Q: What surface does this 73-residue minibinder cover on its target, a carboxypeptidase regulatory-like domain-containing protein from Rubinisphaera?

The target sequence is: MACLATLLIAGCGSGDSGPDRYSVSGTVSRDGQPMSAGTIEFHSTTNVAGNAMAQIVDGKFSISSDMGPTAGSYQVRISSVTPQIAPSDPNEAMEAANEPPPKEEIAARFNSETELTAEVGPDKDNSFDFQVESSP

The starting binder is: MKYTLEEFVESLSPEHREIYEKLMKRPGVKVVNIAPAKLEDEPPGIMLSIEDKNGRRFPFLNADGESKLYFIN

The predicted pose of the binder on its target:
Amino acid sequence: MACLATLLIAGCGSGDSGPDRYSVSGTVSRDGQPMSAGTIEFHSTTNVAGNAMAQIVDGKFSISSDMGPTAGSYQVRISSVTPQIAPSDPNEAMEAANEPPPKEEIAARFNSETELTAEVGPDKDNSFDFQVESSP
Amino acid sequence: MKYTLEEFVESLSPEHREIYEKLMKRPGVKVVNIAPAKLEDEPPGIMLSIEDKNGRRFPFLNADGESKLYFIN
């Protein structure tokens, strides 16, 4: 009862647009060298709205706080495949969506079966350094 | 910053909206992310990513009022 009244009157989320977001940054190395290009994704199992994605450029990634993930635990997925522009015609795009994707060069334990994790929060520097390996 | 899924989909071109709707009708397809994004040669924008049952990704980017669709693994 008092919490419901507080929600209507005081700072129990009234007027807030959602949980706070945090900046994240860091590095990615591939086979011991800065990963020249790729993508990094932060996937929460508890709050999909808090997920975030960045491009890896010259072994580095960064997301500003207004664009970053919410606080929580994340699985981290790193990929070598660059985005490709899809056909603009809907029928061609749907046909292309059925084609096999380009081969992923990063080993599955950093991608489709990722073992990488990150903890994002207000009392953390939210800086992460990942070491990944190419597929055998 | 916040963008609703409905607002983002309405910002897509008619062609990209049709593709989005067709993809979302496939079994096992889900939205996995909607967030700010910057791709190398694009202005900053908002990206919606969906994933099919096999893990293939289909990012939709809206940057400076132009929508684009990408395929990613």

A: It covers a target helix rich in alanine, the proline-bearing loops on either side, and part of a sheet. The binder's second helix lies against that helix, and its last strand pairs with the preceding target loop. All structures and binding outcomes here are computed, not measured.

Q: The first trial changes binder proline 36 to alanine, in the first strand, where the proline rests on target Met67. Would you expect that to help engagement?

A: No, predicted engagement is about the same. Ala36 keeps that contact and forms backbone hydrogen bonds with target Asn51 and Met53. Alanine has the backbone NH that proline lacks, but lost rigidity may offset the gain. The starting binder remains the parent sequence, which changes only when a variant improves on it.

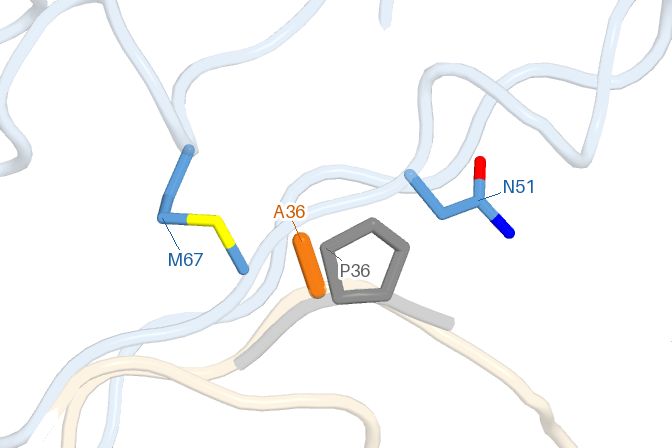
Proline 36 to alanine, with the old side chain in gray overlaid on the new pose, the new one in orange, and target Asn51 and Met67 in blue. Each close-up shows one of several predicted models, with close polar atoms joined by dashes; some don't hold up in repeat predictions, and the text doesn't count them.

Q: Binder Ile19, in the second helix, contacts target Pro90 and Ala93. Which way does affinity move with isoleucine 19 to methionine?

A: Predicted affinity stays put. Met19 keeps target Ala93 but loses Pro90, so another hydrophobic side chain seems tolerable in this setting.

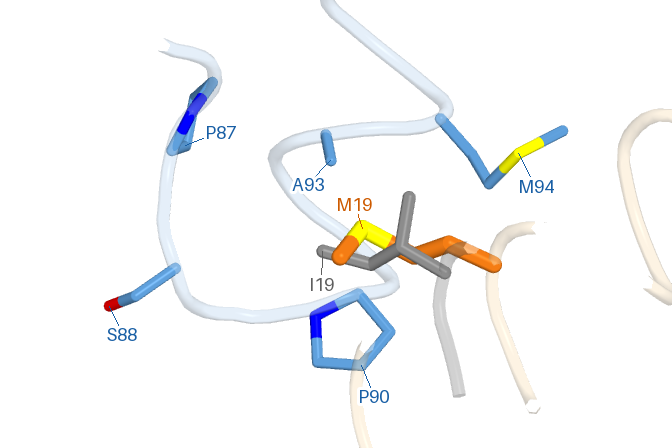
Isoleucine 19 to methionine, with target Pro90, Ala93 and Met94.

Q: The backbone of binder loop residue Glu40 hydrogen bonds to target Gln55. Does glutamate 40 to isoleucine destabilize the association?

A: No, modelled stability is similar. The backbone bond survives, and Ile40 adds packing against target Gln55 and Val57 without evident benefit. The negative charge appears dispensable.

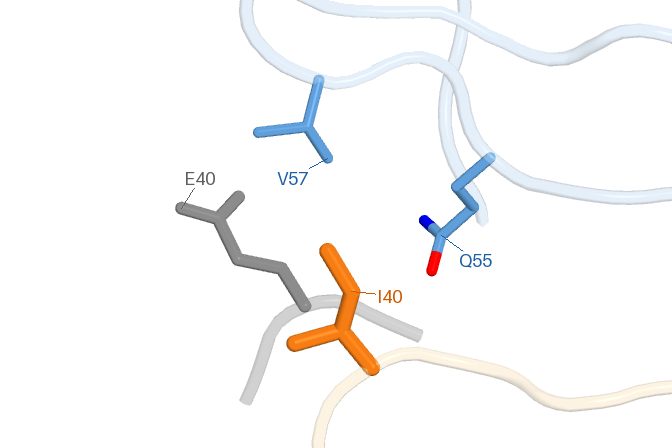
Glutamate 40 to isoleucine, with target Gln55 and Val57.

Q: Binder Glu51, in the second strand, grazes target Arg77. Is binding better or worse with glutamate 51 to arginine?

A: Most likely neither, by the prediction. Arg51 finds no lasting target contact, and the glutamate probably offers little to lose here.

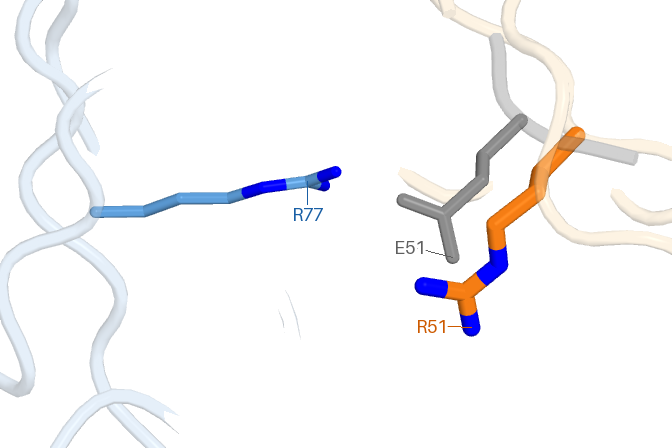
Glutamate 51 to arginine, with target Arg77.

Q: Binder Lys2 touches target Ser17 and bonds to its backbone, while binder Ile72 meets target Pro83. Should I expect a boost from lysine 2 to histidine with isoleucine 72 to valine?

A: No, little change is predicted. His2 only skims target Ser17 and Gly18, while the smaller Val72 still reaches Pro83. The lost hydrogen bond may matter little.

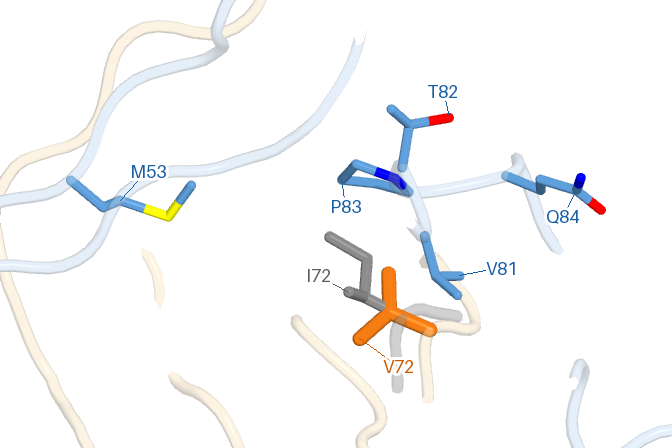
Isoleucine 72 to valine, with target Met53, Pro83 and Gln84.

Q: Binder Arg56 bonds to the target backbone at Ala96, Ala97 and Glu99, and binder Asn73 does so at Pro102. Both lean on target Pro101. Is the effect of arginine 56 to isoleucine with asparagine 73 to glutamate positive, negative or null?

A: Negative for predicted affinity, and the binder cannot be placed reliably. Neither new side chain can donate hydrogen bonds to backbone carbonyls, a plausible cause, though the two mutations cannot be judged separately.

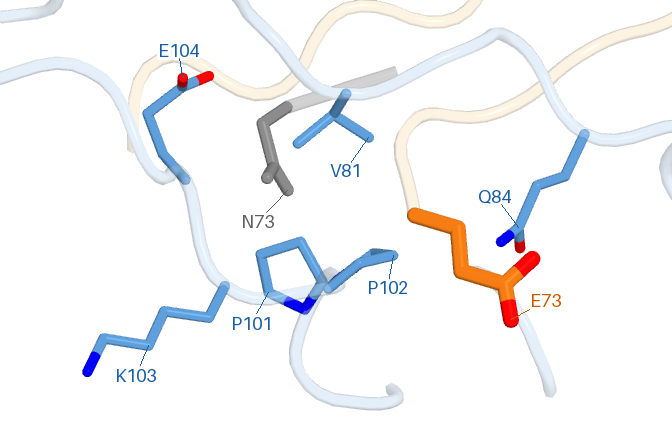
Asparagine 73 to glutamate, overlaid on the earlier pose, with target Pro101, Pro102 and Glu104.

Q: Binder Arg26 lies against target Met94 and hydrogen bonds to Asn98, and binder Pro36 meets target Met67. Would arginine 26 to isoleucine with proline 36 to glutamate help?

A: No, the pair is predicted to hinder engagement. No dependable binding arrangement emerges. Losing arginine's reach and hydrogen bonding could be responsible, as could exchanging a rigid ring for a flexible acid.

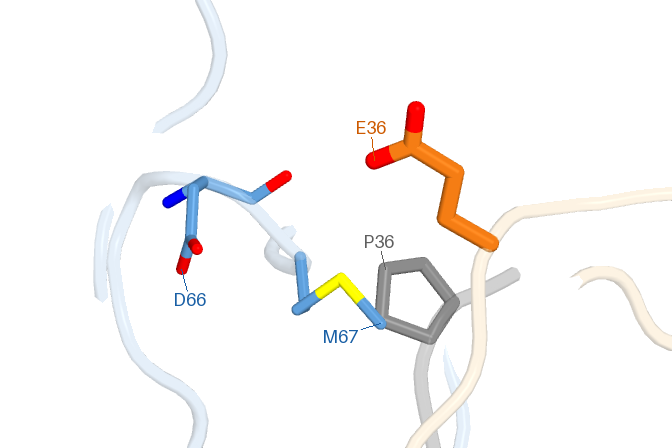
Proline 36 to glutamate, with target Asp66 and Met67.

Q: Binder Val32, in the first strand, brushes target Val48. Where does affinity go with valine 32 to lysine?

A: Essentially nowhere in the prediction. Lys32 makes the same faint contact, suggesting a peripheral position with room for a charge. The parent sequence is still the starting binder.

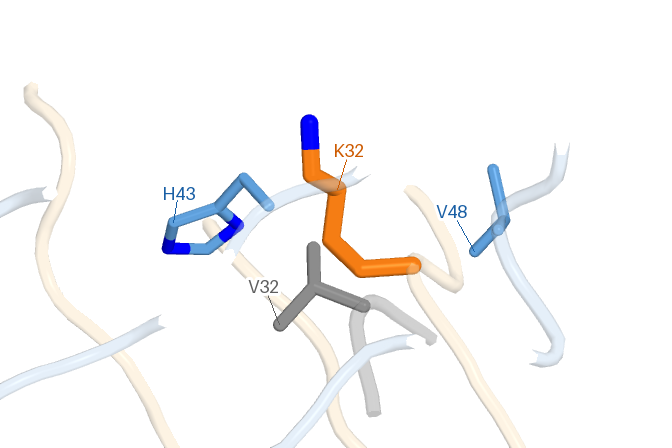
Valine 32 to lysine, with target His43 and Val48.

Q: Binder Leu39 sits on target Pro83, beside the binder's Glu40 with its backbone bond to target Gln55. Does leucine 39 to isoleucine with glutamate 40 to alanine make association less stable?

A: No, it is predicted to become more stable, and both mutations enter the parent sequence. Ile39 keeps target Pro83, while Ala40 hardly reaches Gln55. Binder Lys38 gains target Met67, and binder Ile72 replaces Met47 against target Met53, although binder Arg56 loses its bond to target Ala96. The loop may settle more favorably, but neither mutation can take sole credit.

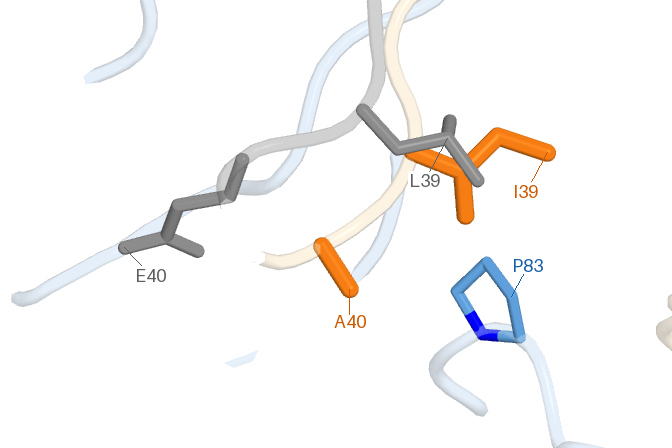
Leucine 39 to isoleucine and glutamate 40 to alanine, with the old binder overlaid on the new pose beside target Pro83.

Q: Binder Glu10, in the first helix, and Gly45, in the second strand, have no persistent target partners. Does binding get better or worse with glutamate 10 to lysine and glycine 45 to alanine?

A: Worse, according to the prediction. Lys10 stays clear of the target, Ala45 grazes target Met67, and binder Lys38 loses that methionine. The added methyl might disturb the nearby loop, though the charge reversal could also contribute.

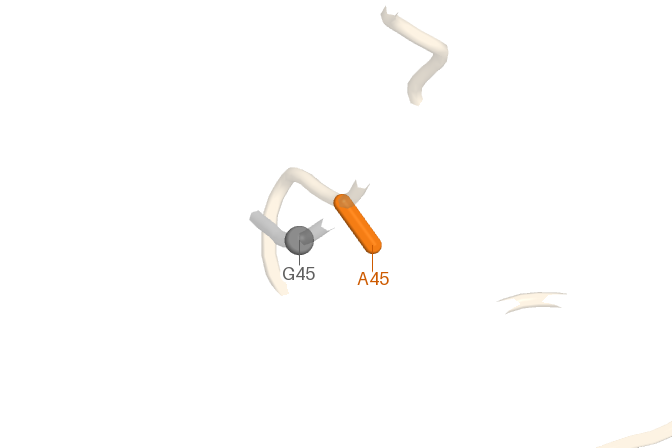
Glycine 45 to alanine, with no target residue near enough to draw.

Q: In this parent sequence, binder Pro36 rests on target Arg21. Should proline 36 to alanine boost binding here?

A: No, a decline is expected. The binder shifts, with Ala36 on target Met67 and binder Met47 replacing Ile72 against target Met53. The proline may help hold the altered loop that follows it in place.

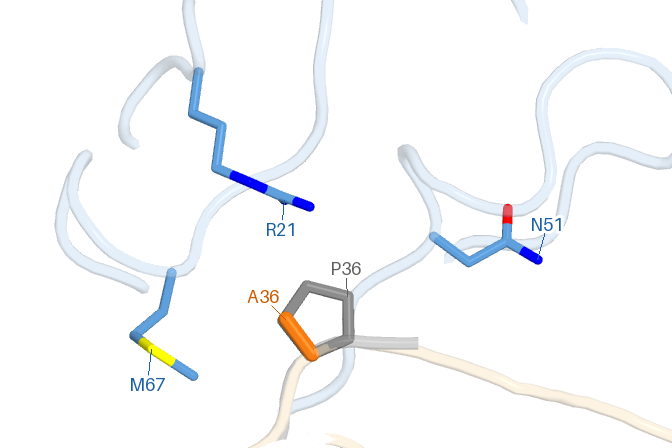
Proline 36 to alanine, with the old binder overlaid on the new pose near target Arg21, Asn51 and Met67.

Q: What is the effect of combining isoleucine 19 to methionine with proline 36 to alanine, given that the isoleucine contacts target Pro90 and Ala93, and the proline target Arg21?

A: Strongly negative for predicted affinity. The binder's placement is too uncertain for contacts to explain why. Each mutation is neutral in the starting binder, so tolerance need not carry over to a combination in another background.

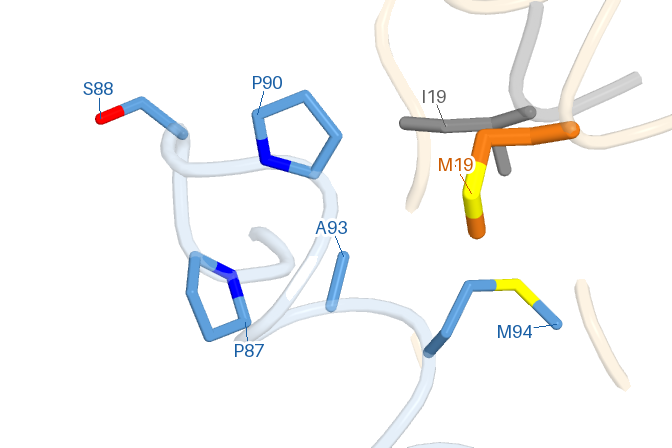
Isoleucine 19 to methionine, with target Pro87, Pro90 and Ala93.

Q: Binder loop residue Pro44 lies on target Met67. Would proline 44 to glutamate help, together with isoleucine 19 to methionine at the contact with target Pro90 and Ala93?

A: No, modelled engagement suffers greatly. The pose moves, and Met19 adds target Met94 to the isoleucine's contacts. Glu44 still meets target Met67 but sits near Asp66, so repulsion between the acids may contribute, along with a loosened loop.

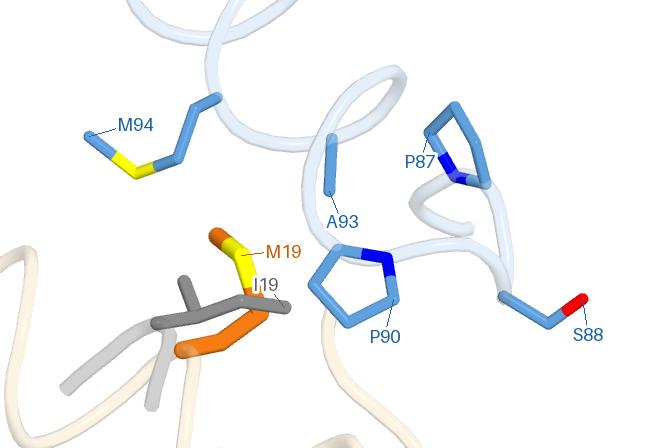
Isoleucine 19 to methionine, with target Ser88, Pro90, Ala93 and Met94.

Q: Binder Met47 just brushes target Met53, and binder Ile19 still meets target Pro90 and Ala93. Which way does affinity move with isoleucine 19 to glutamate and methionine 47 to isoleucine?

A: Sharply downward in the prediction, leaving no trustworthy pose. A charge against that nonpolar target patch could be costly, but the branched side chain at binder position 47 may share the blame.

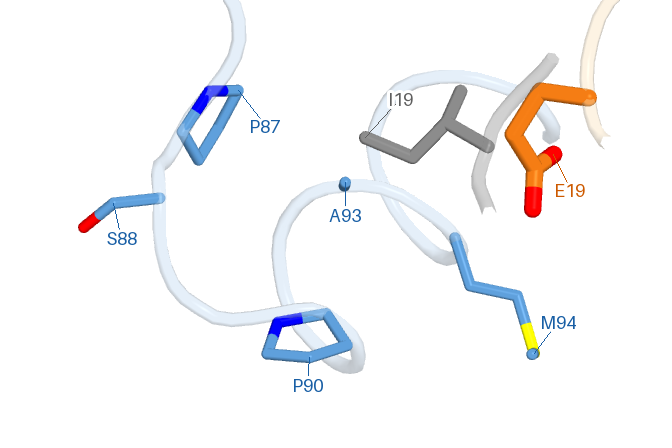
Isoleucine 19 to glutamate, with target Pro90, Ala93 and Met94.

Q: Binder Ala35, in the first strand, lightly contacts target Arg21 and Ala49. Does alanine 35 to glycine destabilize the association?

A: No, computed stability rises, and Gly35 joins the parent sequence. It only skims target Arg21, but binder Val32 gains a backbone hydrogen bond to target Asn51, against which binder Asn33 now rests. Binder Met47 returns to target Met53, while binder Arg56 loses its bond to target Ala97. Removing the methyl plausibly lets the strand fit closer to the target.

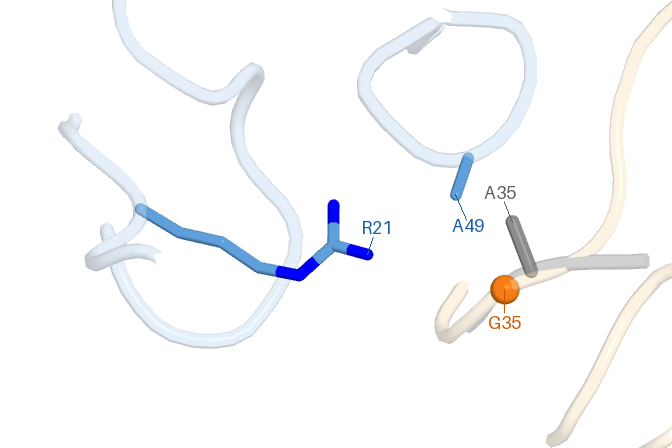
Alanine 35 to glycine, with target Arg21 and Ala49.

Q: Binder Pro44 now only grazes target Met67. Is binding better or worse with proline 44 to glutamate alone?

A: Far worse, as predicted. Glu44 makes fuller contact with that methionine, yet binder Ile72 loses target Met53 and binder Asn73 loses a hydrogen bond to target Glu104. The proline probably matters more for loop shape than for direct contact.

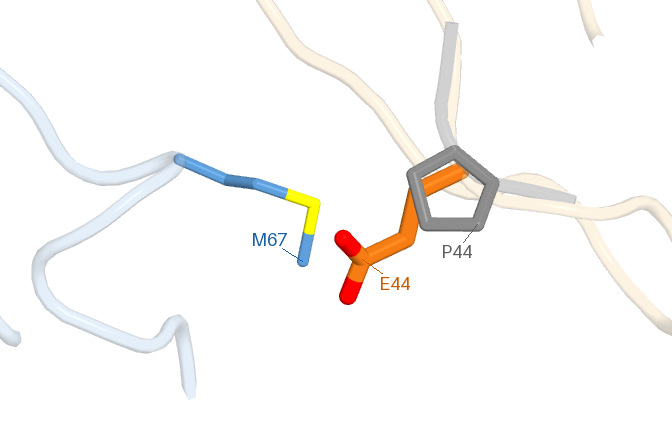
Proline 44 to glutamate, with target Met67.

Q: With Gly35 beside it, binder Pro36 touches both target Arg21 and Met67. Should I expect a boost from proline 36 to alanine in this trial?

A: No, a steep decline is predicted. Ala36 keeps target Met67 but loses Arg21, and binder Lys38 comes off that methionine. Next to a flexible glycine, the ring's stiffness may be especially valuable.

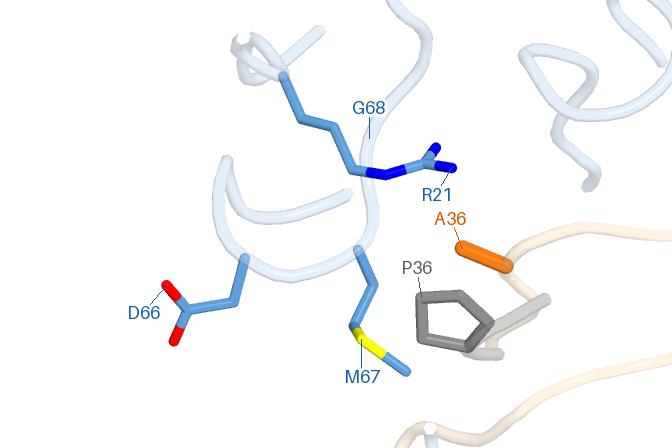
Proline 36 to alanine, with target Arg21, Asp66 and Met67.

Q: Binder Phe58, in the third strand, rests on target Ala97, and binder Ile19 on target Pro90 and Ala93. Is isoleucine 19 to threonine with phenylalanine 58 to tryptophan positive, negative or null?

A: Positive for predicted affinity, so both are kept. Trp58 spans target Ala86, Ala93 and Ala97, while Thr19 only brushes the target helix. Binder Arg26 gains packing on target Met94 and Ala97, whereas binder Phe71 gives up target Ala96 and Ala97. Small alanines leave space for a broad indole ring, and threonine may make further room, though neither mutation is tested alone.

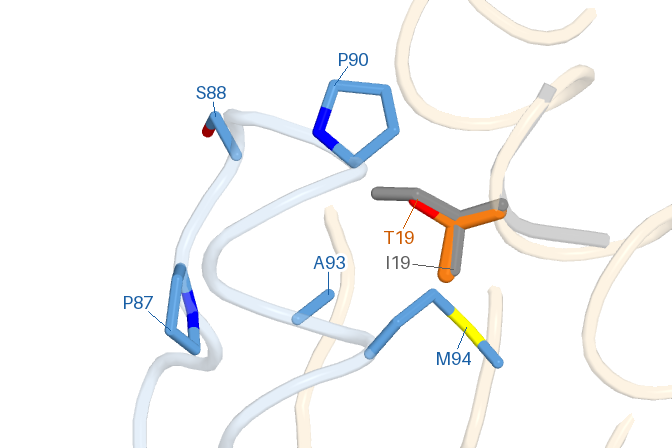
Isoleucine 19 to threonine, with target Pro90, Ala93 and Met94.

Q: Which design comes out best overall?

A: The binder carrying Thr19, Gly35, Ile39, Ala40 and Trp58. Its predicted binding is far better than the starting binder's, and its interface is modelled with confidence.

Its sequence is: MKYTLEEFVESLSPEHRETYEKLMKRPGVKVVNIGPAKIADEPPGIMLSIEDKNGRRWPFLNADGESKLYFIN

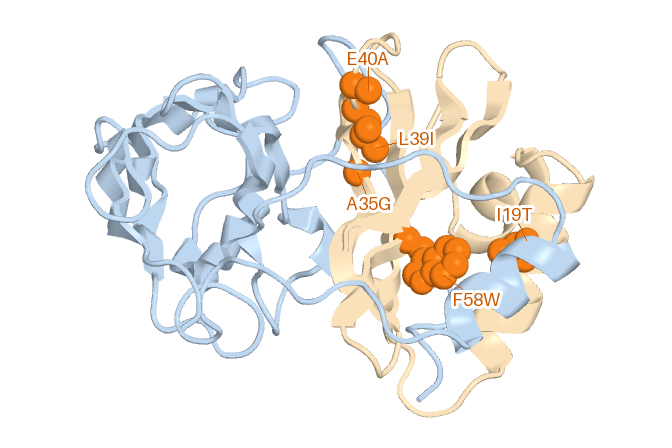
The final complex, with the target pale blue, the binder pale orange and the side chains that differ from the start as orange spheres.

Q: So what does this target want from a binder?

A: The predictions favor nonpolar cover for the target helix, with a large aromatic at binder position 58 over the alanines, paired with threonine at 19. The long side chains of binder Lys22, Leu23 and Arg26 cover target Met94. Binder Leu69 and Phe71 pair through their backbones with target Ala86 and Gln84, while hydrophobic side chains at binder positions 39, 70 and 72 meet target Pro83.

They also favor keeping hydrogen bond donors at binder positions 26, 56 and 73, although that evidence comes from paired mutations. Binder Arg57 forms a salt bridge with target Glu41, but no trial tests it.

Near target Arg21 and Met67, backbone shape appears to count most, with glycine preferred at binder position 35 and proline at 36 and 44. The predictions argue against replacing those prolines and, less certainly, against an acid at binder position 19 or methionine there alongside a proline replacement.